Designing a minibinder against the ATP synthase delta chain

Target, from a hydrothermal vent metagenome: MKETAIASRYAKAFAESLGEGPLLDNIRKELDGVAEIFEENKQLRTIMLNPAIPLSVKKNVLEDIGAKIGVTQGTLKALLLVLTNGRINILKQIAEEFEKLVFETLGRVRVEVTSAMELSEDEMAALGEKLTALTGKKAVVDMKVDRSLIGGIVTKIGSSVSDGSVKNQLKTLQVGIN

Starting binder, 77 residues: SLEEEKEKLKAEIKKKARELAPGLKKFFKRKLKKVKKKKEKGLMEPAEADRKIAILESAIPGLPEMVKRLEKVVDAN

Folding the sequences together gives this model.
């Protein structure tokens, strides 16, 4: 909880200082990429979190990784600020809070969809239209296949999980009737 | 001595820096495989997939040079 509040402050500062619209969406993608590397690479975490390792070494590691994946100067400045303020341990949370702010500005929402079967191109398009209609926002869909599912689709919108997302929207309409 | 302890610390940091490259290589290879699979299944825009593939394919062979740069930074500190 306290770390989420700190992450939100960084995310707000970045949204206010690093650009607008498409530039912020590009920075969001780049931050997600670096955060994923940080979360999945134990040796990177060990280097970045060890207080005995000089800050100059940590800066060069971030600069080198950023160069390898082609991040922009805005993203690199954000990463270095997080590092120098001693908050690199919450980089994933900062990236998540930044996504929320950027997506709100762009009228987007991240949707994770888990289905028993691969969806055709037509099925994906239909799903995207339904999710857009239900949320009022453009759905950015992350698709997963889990063949152990017994029919249907599991949809996660933001932090909410909904089995058959239409049911949640039907509850909203029912409240209006009753 | 203090100088000996400083050189031992530098050696340990360099060892950690060298150990970083295999982990990053494994991560970049996994990510590359995932992007190629999404492109094959039509789950990602082809131009976007091609950009990500090109970036990841160039990053992997550059990891030894990254380690050499980090070792020079450690020696300078």
């Amino acid at each position: 909880m306290k770390e989420t509040a700190i992450a939100s402050r960084y995310a707000k500062a970045f949204a206010e200082s690093l650009g607008e619209g498409p530039l912020l969406d590009n920075i969001r993608k780049e931050l997600d990429g670096v955060a994923e590397i940080f979360e999945e690479n134990k040796q990177l975490r060990t280097i970045m979190l060890n207080p005995a390792i000089p800050l100059s070494v940590k800066k060069n590691v971030l600069e080198d990784i950023g160069a390898k994946i082609g991040v922009t100067q805005g993203t690199l400045k954000a990463l270095l600020l997080v590092l120098t303020n001693g908050r690199i341990n919450i980089l994933k949370q900062i990236a998540e809070e930044f996504e929320k702010l950027v997506f709100e500005t762009l009228g987007r929402v991240r949707v994770e969809v888990t289905s028993a079967m691969e969806l055709s191109e037509d099925e994906m398009a239909a799903l995207g239209e339904k999710l857009t209609a239900l949320t009022g926002k453009k759905a950015v869909v992350d698709m997963k296949v889990d063949r152990s599912l017994i029919g249907g689709i599991v949809t996660k919108i933001g932090s909410s999980v909904s089995d058959g997302s239409v049911k949640n929207q039907l509850k909203t309409l029912q409240v209006g009737i009753n | 001595s203090l100088e000996e302890e400083k050189e031992k610390l530098k050696a340990e940091i360099k060892k950690k820096a060298r150990e970083l490259a295999p982990g990053l290589k494994k991560f970049f290879k996994r990510k590359l495989k995932k992007v190629k699979k999404k492109k094959e299944k039509g789950l990602m825009e082809p131009a976007e997939a091609d950009r990500k593939i090109a970036i990841l394919e160039s990053a992997i062979p550059g990891l030894p040079e990254m380690v050499k740069r980090l070792e020079k930074v450690v020696d300078a500190n």

All structures and binding effects here are model predictions, and experiments might show something different.

1. Is predicted binding stronger or weaker with p.Leu70Glu than with the template, the best binder so far? Much weaker. Leu70, in the binder's second helix, rests against target Asn60 and Val61, and the mutant has no reliable docked position. Glutamate probably suits this spot poorly because it brings a charge up against a nonpolar valine, near the target's acidic Asp64.

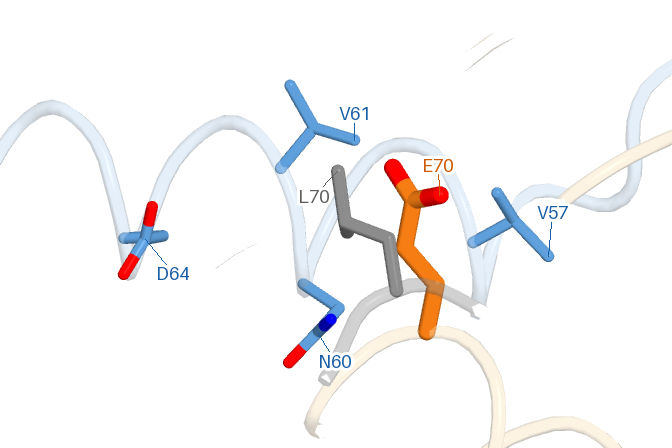
p.Leu70Glu beside target Val57, Asn60, Val61 and Asp64, with the old side chain gray, the new one orange and target residues blue. Throughout, dashed lines are the polar contacts of just the one model drawn; the discussion ignores those that don't recur across predictions.

2. Would you rate p.Leu20His + p.Met66Asp as positive, negative or null for predicted affinity? Strongly negative. Leu20, in the first helix, lies against target Gln43, Leu44 and Ile47, while Met66, in the second, touches target Asp64. The mutant cannot be placed with confidence. A polar ring on a greasy patch or one aspartate facing another could each be responsible.

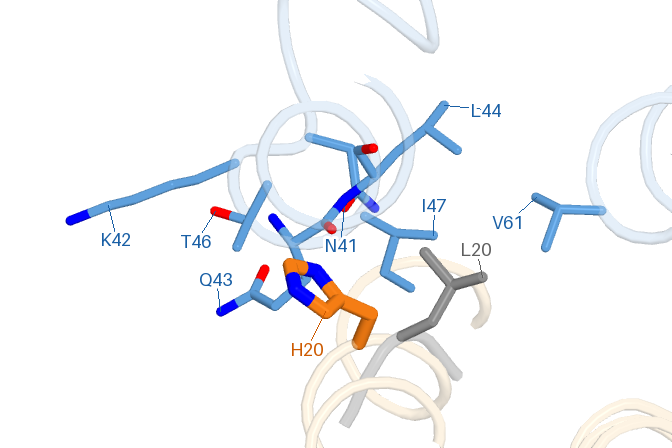
p.Leu20His, overlaid on the template's pose, near target Gln43, Leu44 and Ile47.

3. Is the p.Val73Thr + p.Val74Ile mutant expected to retain less affinity than the template? No, about the same. Both valines, late in the second helix, contact target Val57, and so do their replacements. Thr73 also touches target Ser56 and hydrogen-bonds to target Asn60, which the valine only leaned on. Similar branched shapes probably explain the tolerance, but the starting binder remains the template.

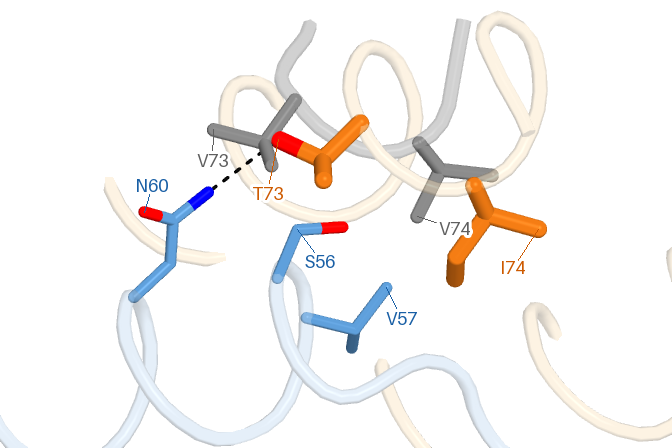
p.Val73Thr + p.Val74Ile with target Ser56, Val57 and Asn60.

4. How would p.Leu70Gly change the binder's modelled engagement with the target? It weakens it greatly. Glycine has no side chain to cover target Asn60 and Val61, and no dependable complex emerges. It can also destabilize a helix. Together with the glutamate result, this suggests that position 70 needs nonpolar bulk.

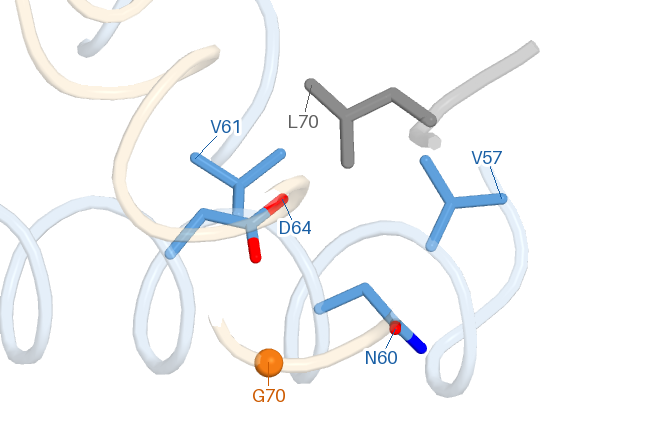
p.Leu70Gly, overlaid on the template's pose, facing target Val57, Asn60, Val61 and Asp64.

5. Which word fits the predicted binding of p.Ala59Val + p.Arg69Glu, stronger or weaker? Weaker, by a wide margin. In the second helix, Ala59 sits against target Lys68 and Arg69 forms a salt bridge with target Asp64. The mutant's placement is uncertain. Glu69 would turn attraction into repulsion, and valine may crowd the lysine, but the two effects cannot be separated.

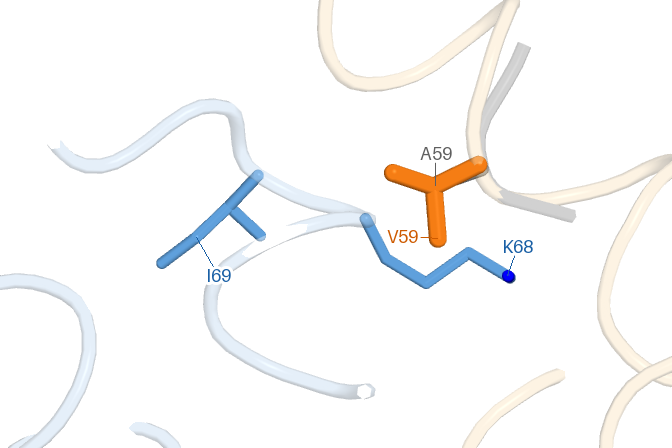
p.Ala59Val, overlaid on the template's pose, next to target Lys68 and Ile69.

6. Is p.Phe27Leu + p.Val74Thr positive, negative or null for affinity? Very negative, the model predicts. Phe27, in the first helix, spreads over target Glu36, Ile37 and Glu40, and Val74 meets target Val57. The mutant finds no convincing fit. Losing the broad ring, adding a hydroxyl beside the target's valine, or both may be to blame.

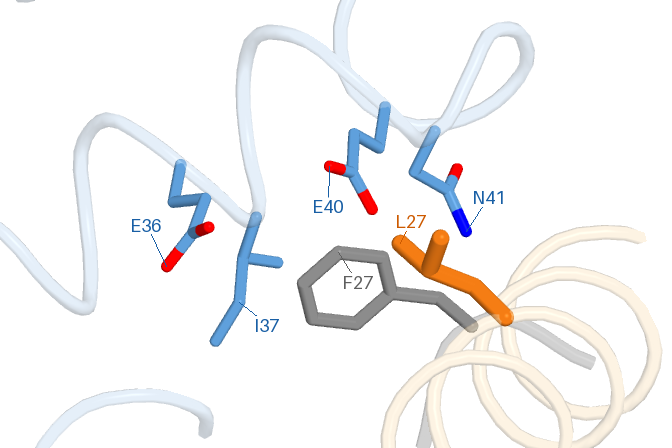
p.Phe27Leu with target Glu36, Ile37, Glu40 and Asn41.

7. Does p.Met66Asn + p.Asn77Thr leave less predicted affinity than the template has? Yes, far less. Met66 lies along target Asp64, and Asn77, the binder's final residue, hydrogen-bonds to target Ser56. The mutant's docking is too uncertain to show new contacts. Both mutants with a short polar residue at 66 fare badly, hinting that methionine's long nonpolar chain matters, though neither tests it alone.

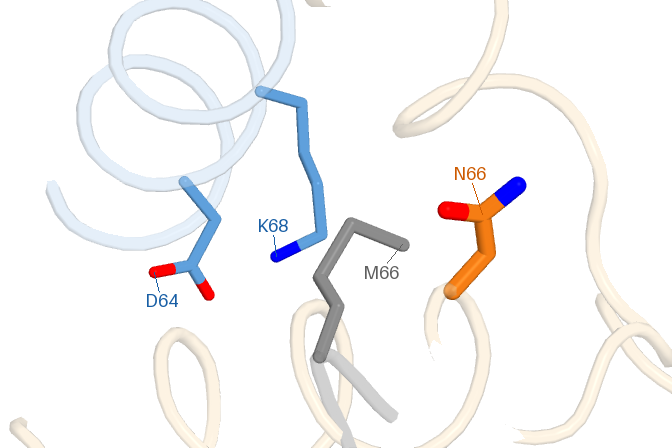
p.Met66Asn, overlaid on the template's pose, near target Asp64 and Lys68.

8. What does p.Asn77Gln do to computed engagement with the target? It strengthens it greatly. Gln77 keeps the hydrogen bond to target Ser56 and adds packing against target Pro54 and Val57. One extra methylene apparently lets it reach these nonpolar neighbors while its amide stays paired. Elsewhere, binder Lys41 stops packing against target Glu118. This mutant becomes the template.

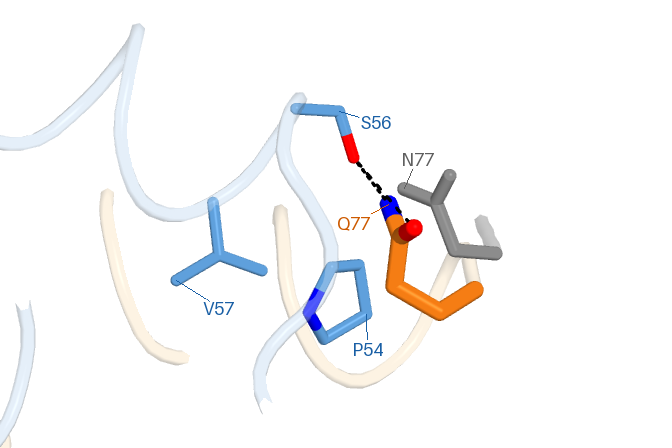
p.Asn77Gln with target Pro54, Ser56 and Val57.

9. Should p.Leu2Pro + p.Leu9His bind more strongly or more weakly? More strongly, in the prediction. Both sit early in the first helix, and position 2 makes no lasting target contact before or after. Leu9 only grazes Ala52 in a target loop, whereas His9 rests on it and hydrogen-bonds to its backbone, although binder Leu24 loses touch with target Ile65. The new bond is a plausible cause, but neither mutation is tested alone. Both enter the template.

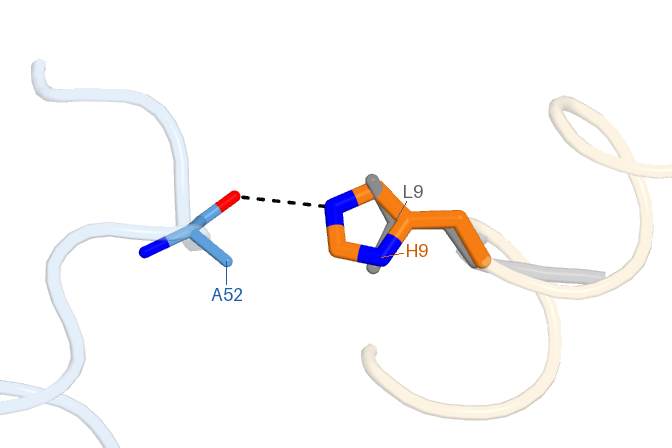
p.Leu9His beside target Ala52.

10. How does p.Ile13Phe + p.Phe27Lys rate for predicted affinity: positive, negative or null? Heavily negative. Ile13, in the first helix, meets target Ile53, and Phe27 covers target Ile37 and nearby glutamates. No trustworthy docked arrangement remains. Lysine could complement those acids but is probably a poor cover for the isoleucine, and a ring at 13 may be too bulky.

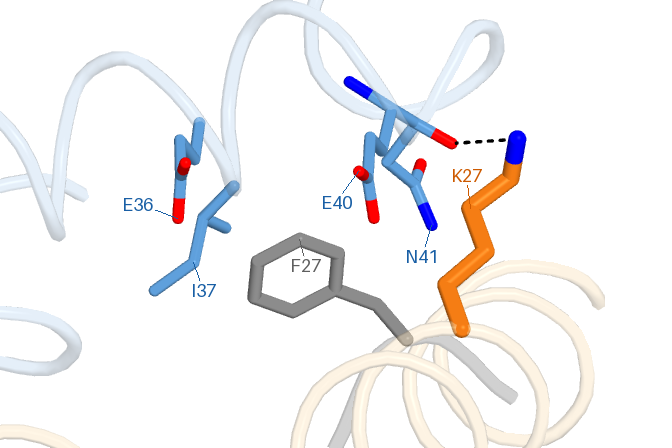
p.Phe27Lys with target Glu36, Ile37, Glu40 and Asn41.

11. Does the p.Glu19His + p.Lys31Glu mutant hold less modelled affinity than the template? Yes, it holds less. In the first helix, His19 settles against target Gln43, which Glu19 hardly reaches. Lys31, however, forms a salt bridge with target Glu36, and Glu31 puts a like charge beside it. That repulsion probably outweighs any benefit from the histidine.

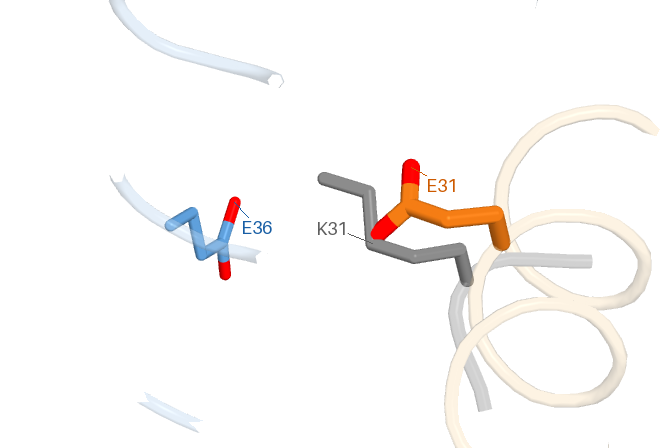
p.Lys31Glu beside target Glu36.

12. How would p.Ala17Leu + p.Pro22Ala alter predicted engagement? It strengthens it. Ala17 brushes target Ile47, and Leu17 brushes both Ile47 and Val61. Position 22 has no persistent target contact either way, while binder Leu24 regains target Ile65. These small contact changes hardly explain the gain, but removing a proline from within the first helix may steady it. Both mutations are carried forward.

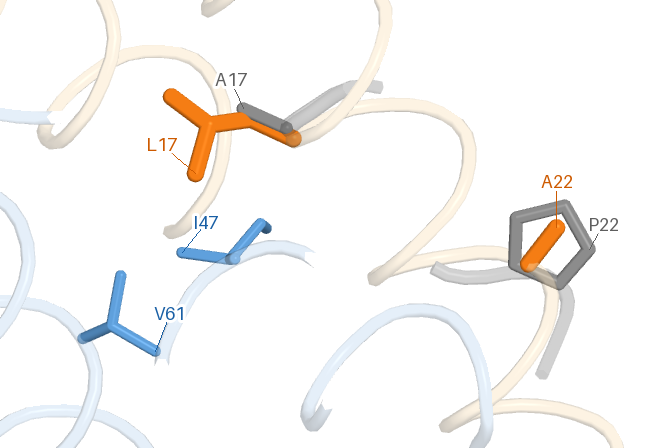
p.Ala17Leu + p.Pro22Ala, shown with target Ile47 and Val61.

13. Is p.Leu20Ala a stronger or a weaker binder in the model? Neither; it is about equal. Ala20 keeps target Gln43 and Leu44, gives up Ile47 and makes a backbone hydrogen bond to target Asn41. Binder Lys16, Leu17 and Glu19 pick up contacts with target Thr46, Ile47 and Gln43, respectively, so the neighbors seem to compensate. The template keeps Leu20.

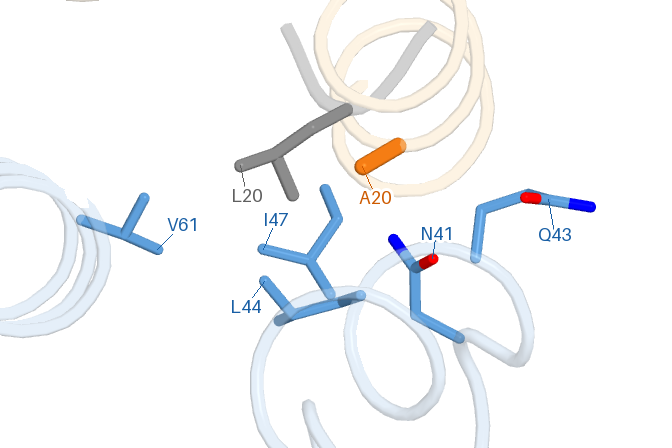
p.Leu20Ala among target Asn41, Gln43, Leu44, Ile47 and Val61.

14. Is the expected effect of p.Phe27Gly + p.Gly62Val on affinity positive, negative or null? Negative. Gly27 loses the ring's contacts with target Glu36, Ile37 and Glu40. Val62, in the second helix, presses on target Lys68, which the glycine only skims. Binder Phe28 shifts from target Ile69 to Ile37, and the binder-to-target pairs Ile13–Ile53 and Arg30–Glu40 come apart. The missing ring is the likelier cause.

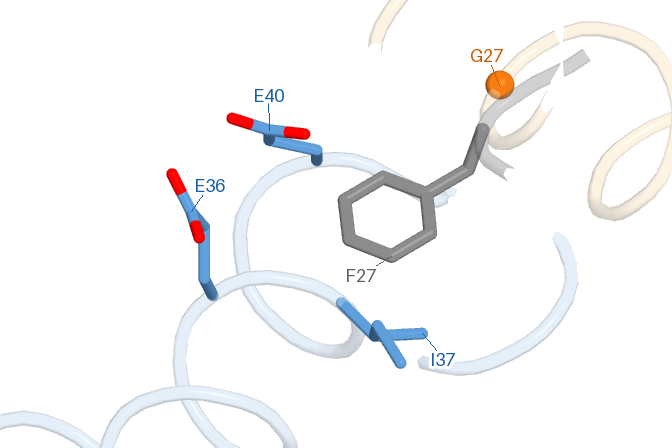
p.Phe27Gly opposite target Glu36, Ile37 and Glu40.

15. Is p.Phe28Leu + p.Ile55Phe predicted to retain less affinity than the template? No, roughly the same. Phe28 in the first helix and Ile55 in the second both contact target Ile69. Leu28 scarcely reaches it, but Phe55 spans target Lys68, Ile69 and Gly70, and other contacts along the first helix come and go. Bulk on one helix may make up for its loss on the other. The template is unchanged.

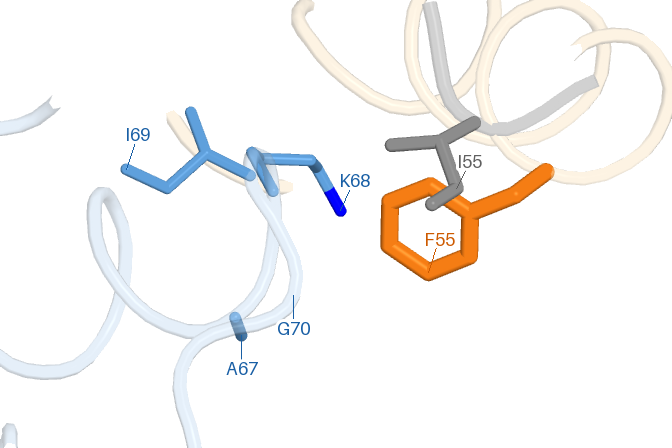
p.Ile55Phe with target Ala67, Lys68, Ile69 and Gly70.

16. How does p.Phe27Arg affect modelled engagement? It weakens it sharply. Arg27 still touches target Glu36 and Ile37, and adds salt bridges to Glu36 and Glu40. Meanwhile, binder Leu20 loses target Gln43, and binder Arg69 loses a hydrogen bond to target Asn60. The contacts do not fully explain so large a drop. Exposed salt bridges often contribute little, and a charge over Ile37 may be costly. Phe27 stays.

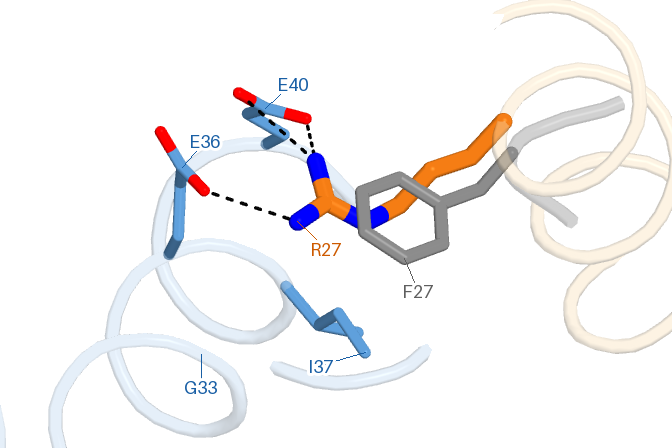
p.Phe27Arg with target Gly33, Glu36, Ile37 and Glu40.

17. Does p.Phe27Asn + p.Phe28Gln make predicted binding stronger or weaker? Weaker. Asn27 trades the ring's packing for a hydrogen bond to the backbone of target Glu40, and Gln28 loses target Ile69. Binder Ile55 and Ala59 also let go of target Ile69 and Lys68, respectively. New binder-to-target pairs, a Lys31–Glu40 salt bridge and Leu63–Lys68 packing, apparently cannot replace the nonpolar surface of two rings.

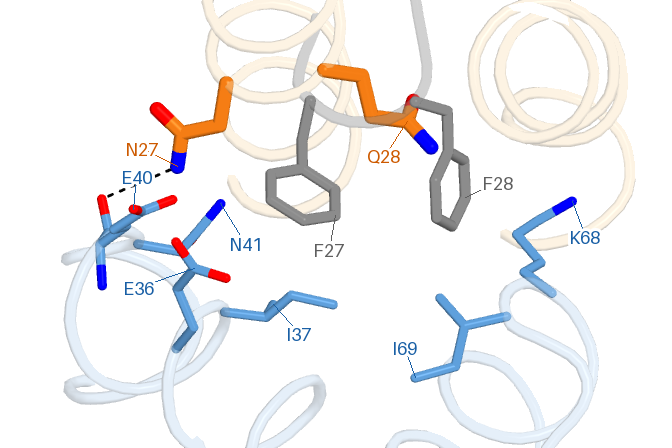
p.Phe27Asn + p.Phe28Gln with target Glu36, Ile37, Glu40, Asn41, Lys68 and Ile69.

The best design overall is mutant 12, carrying p.Leu2Pro + p.Leu9His + p.Ala17Leu + p.Pro22Ala + p.Asn77Gln. It is predicted to bind far better than the starting binder, with a confidently modelled interface.

Final binder: SPEEEKEKHKAEIKKKLRELAAGLKKFFKRKLKKVKKKKEKGLMEPAEADRKIAILESAIPGLPEMVKRLEKVVDAQ

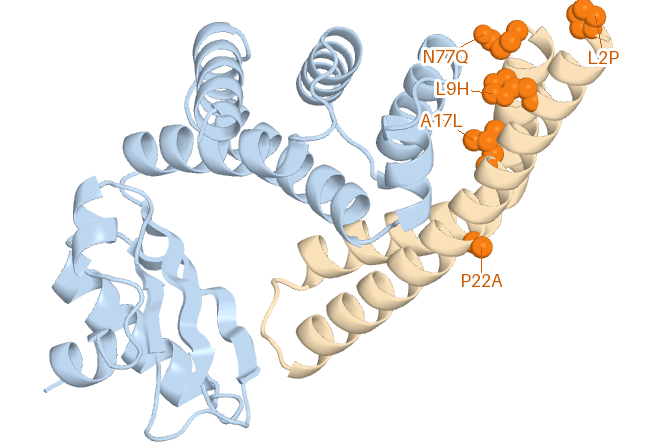
The final complex, with the target pale blue, the binder pale orange and side chains that differ from the start as orange spheres.

The predictions favor a binder that covers this target's nonpolar patches with two helices. The clearest preferences are for Leu70 against target Val61 and the aromatic Phe27 over target Ile37. Binder Ile13, Leu24 and Met66 add nonpolar packing, though their separate contributions are untested. There is some freedom at 20, where alanine serves, at 73 and 74, which accept similar branched shapes, and at 28 and 55, which can trade bulk around target Ile69.

Around these patches, the predictions favor positive Arg30, Lys31 and Arg69 opposite target Glu40, Glu36 and Asp64, respectively. Near the ends they favor side chains that both pack and hydrogen-bond: Gln77 at target Ser56 and, less certainly, His9 at target Ala52. They disfavor glutamate or glycine at 70, and probably also acids facing the target's acids and short polar residues at 66. Every mutant lacking Phe27 fares worse, even when its replacement gains salt bridges.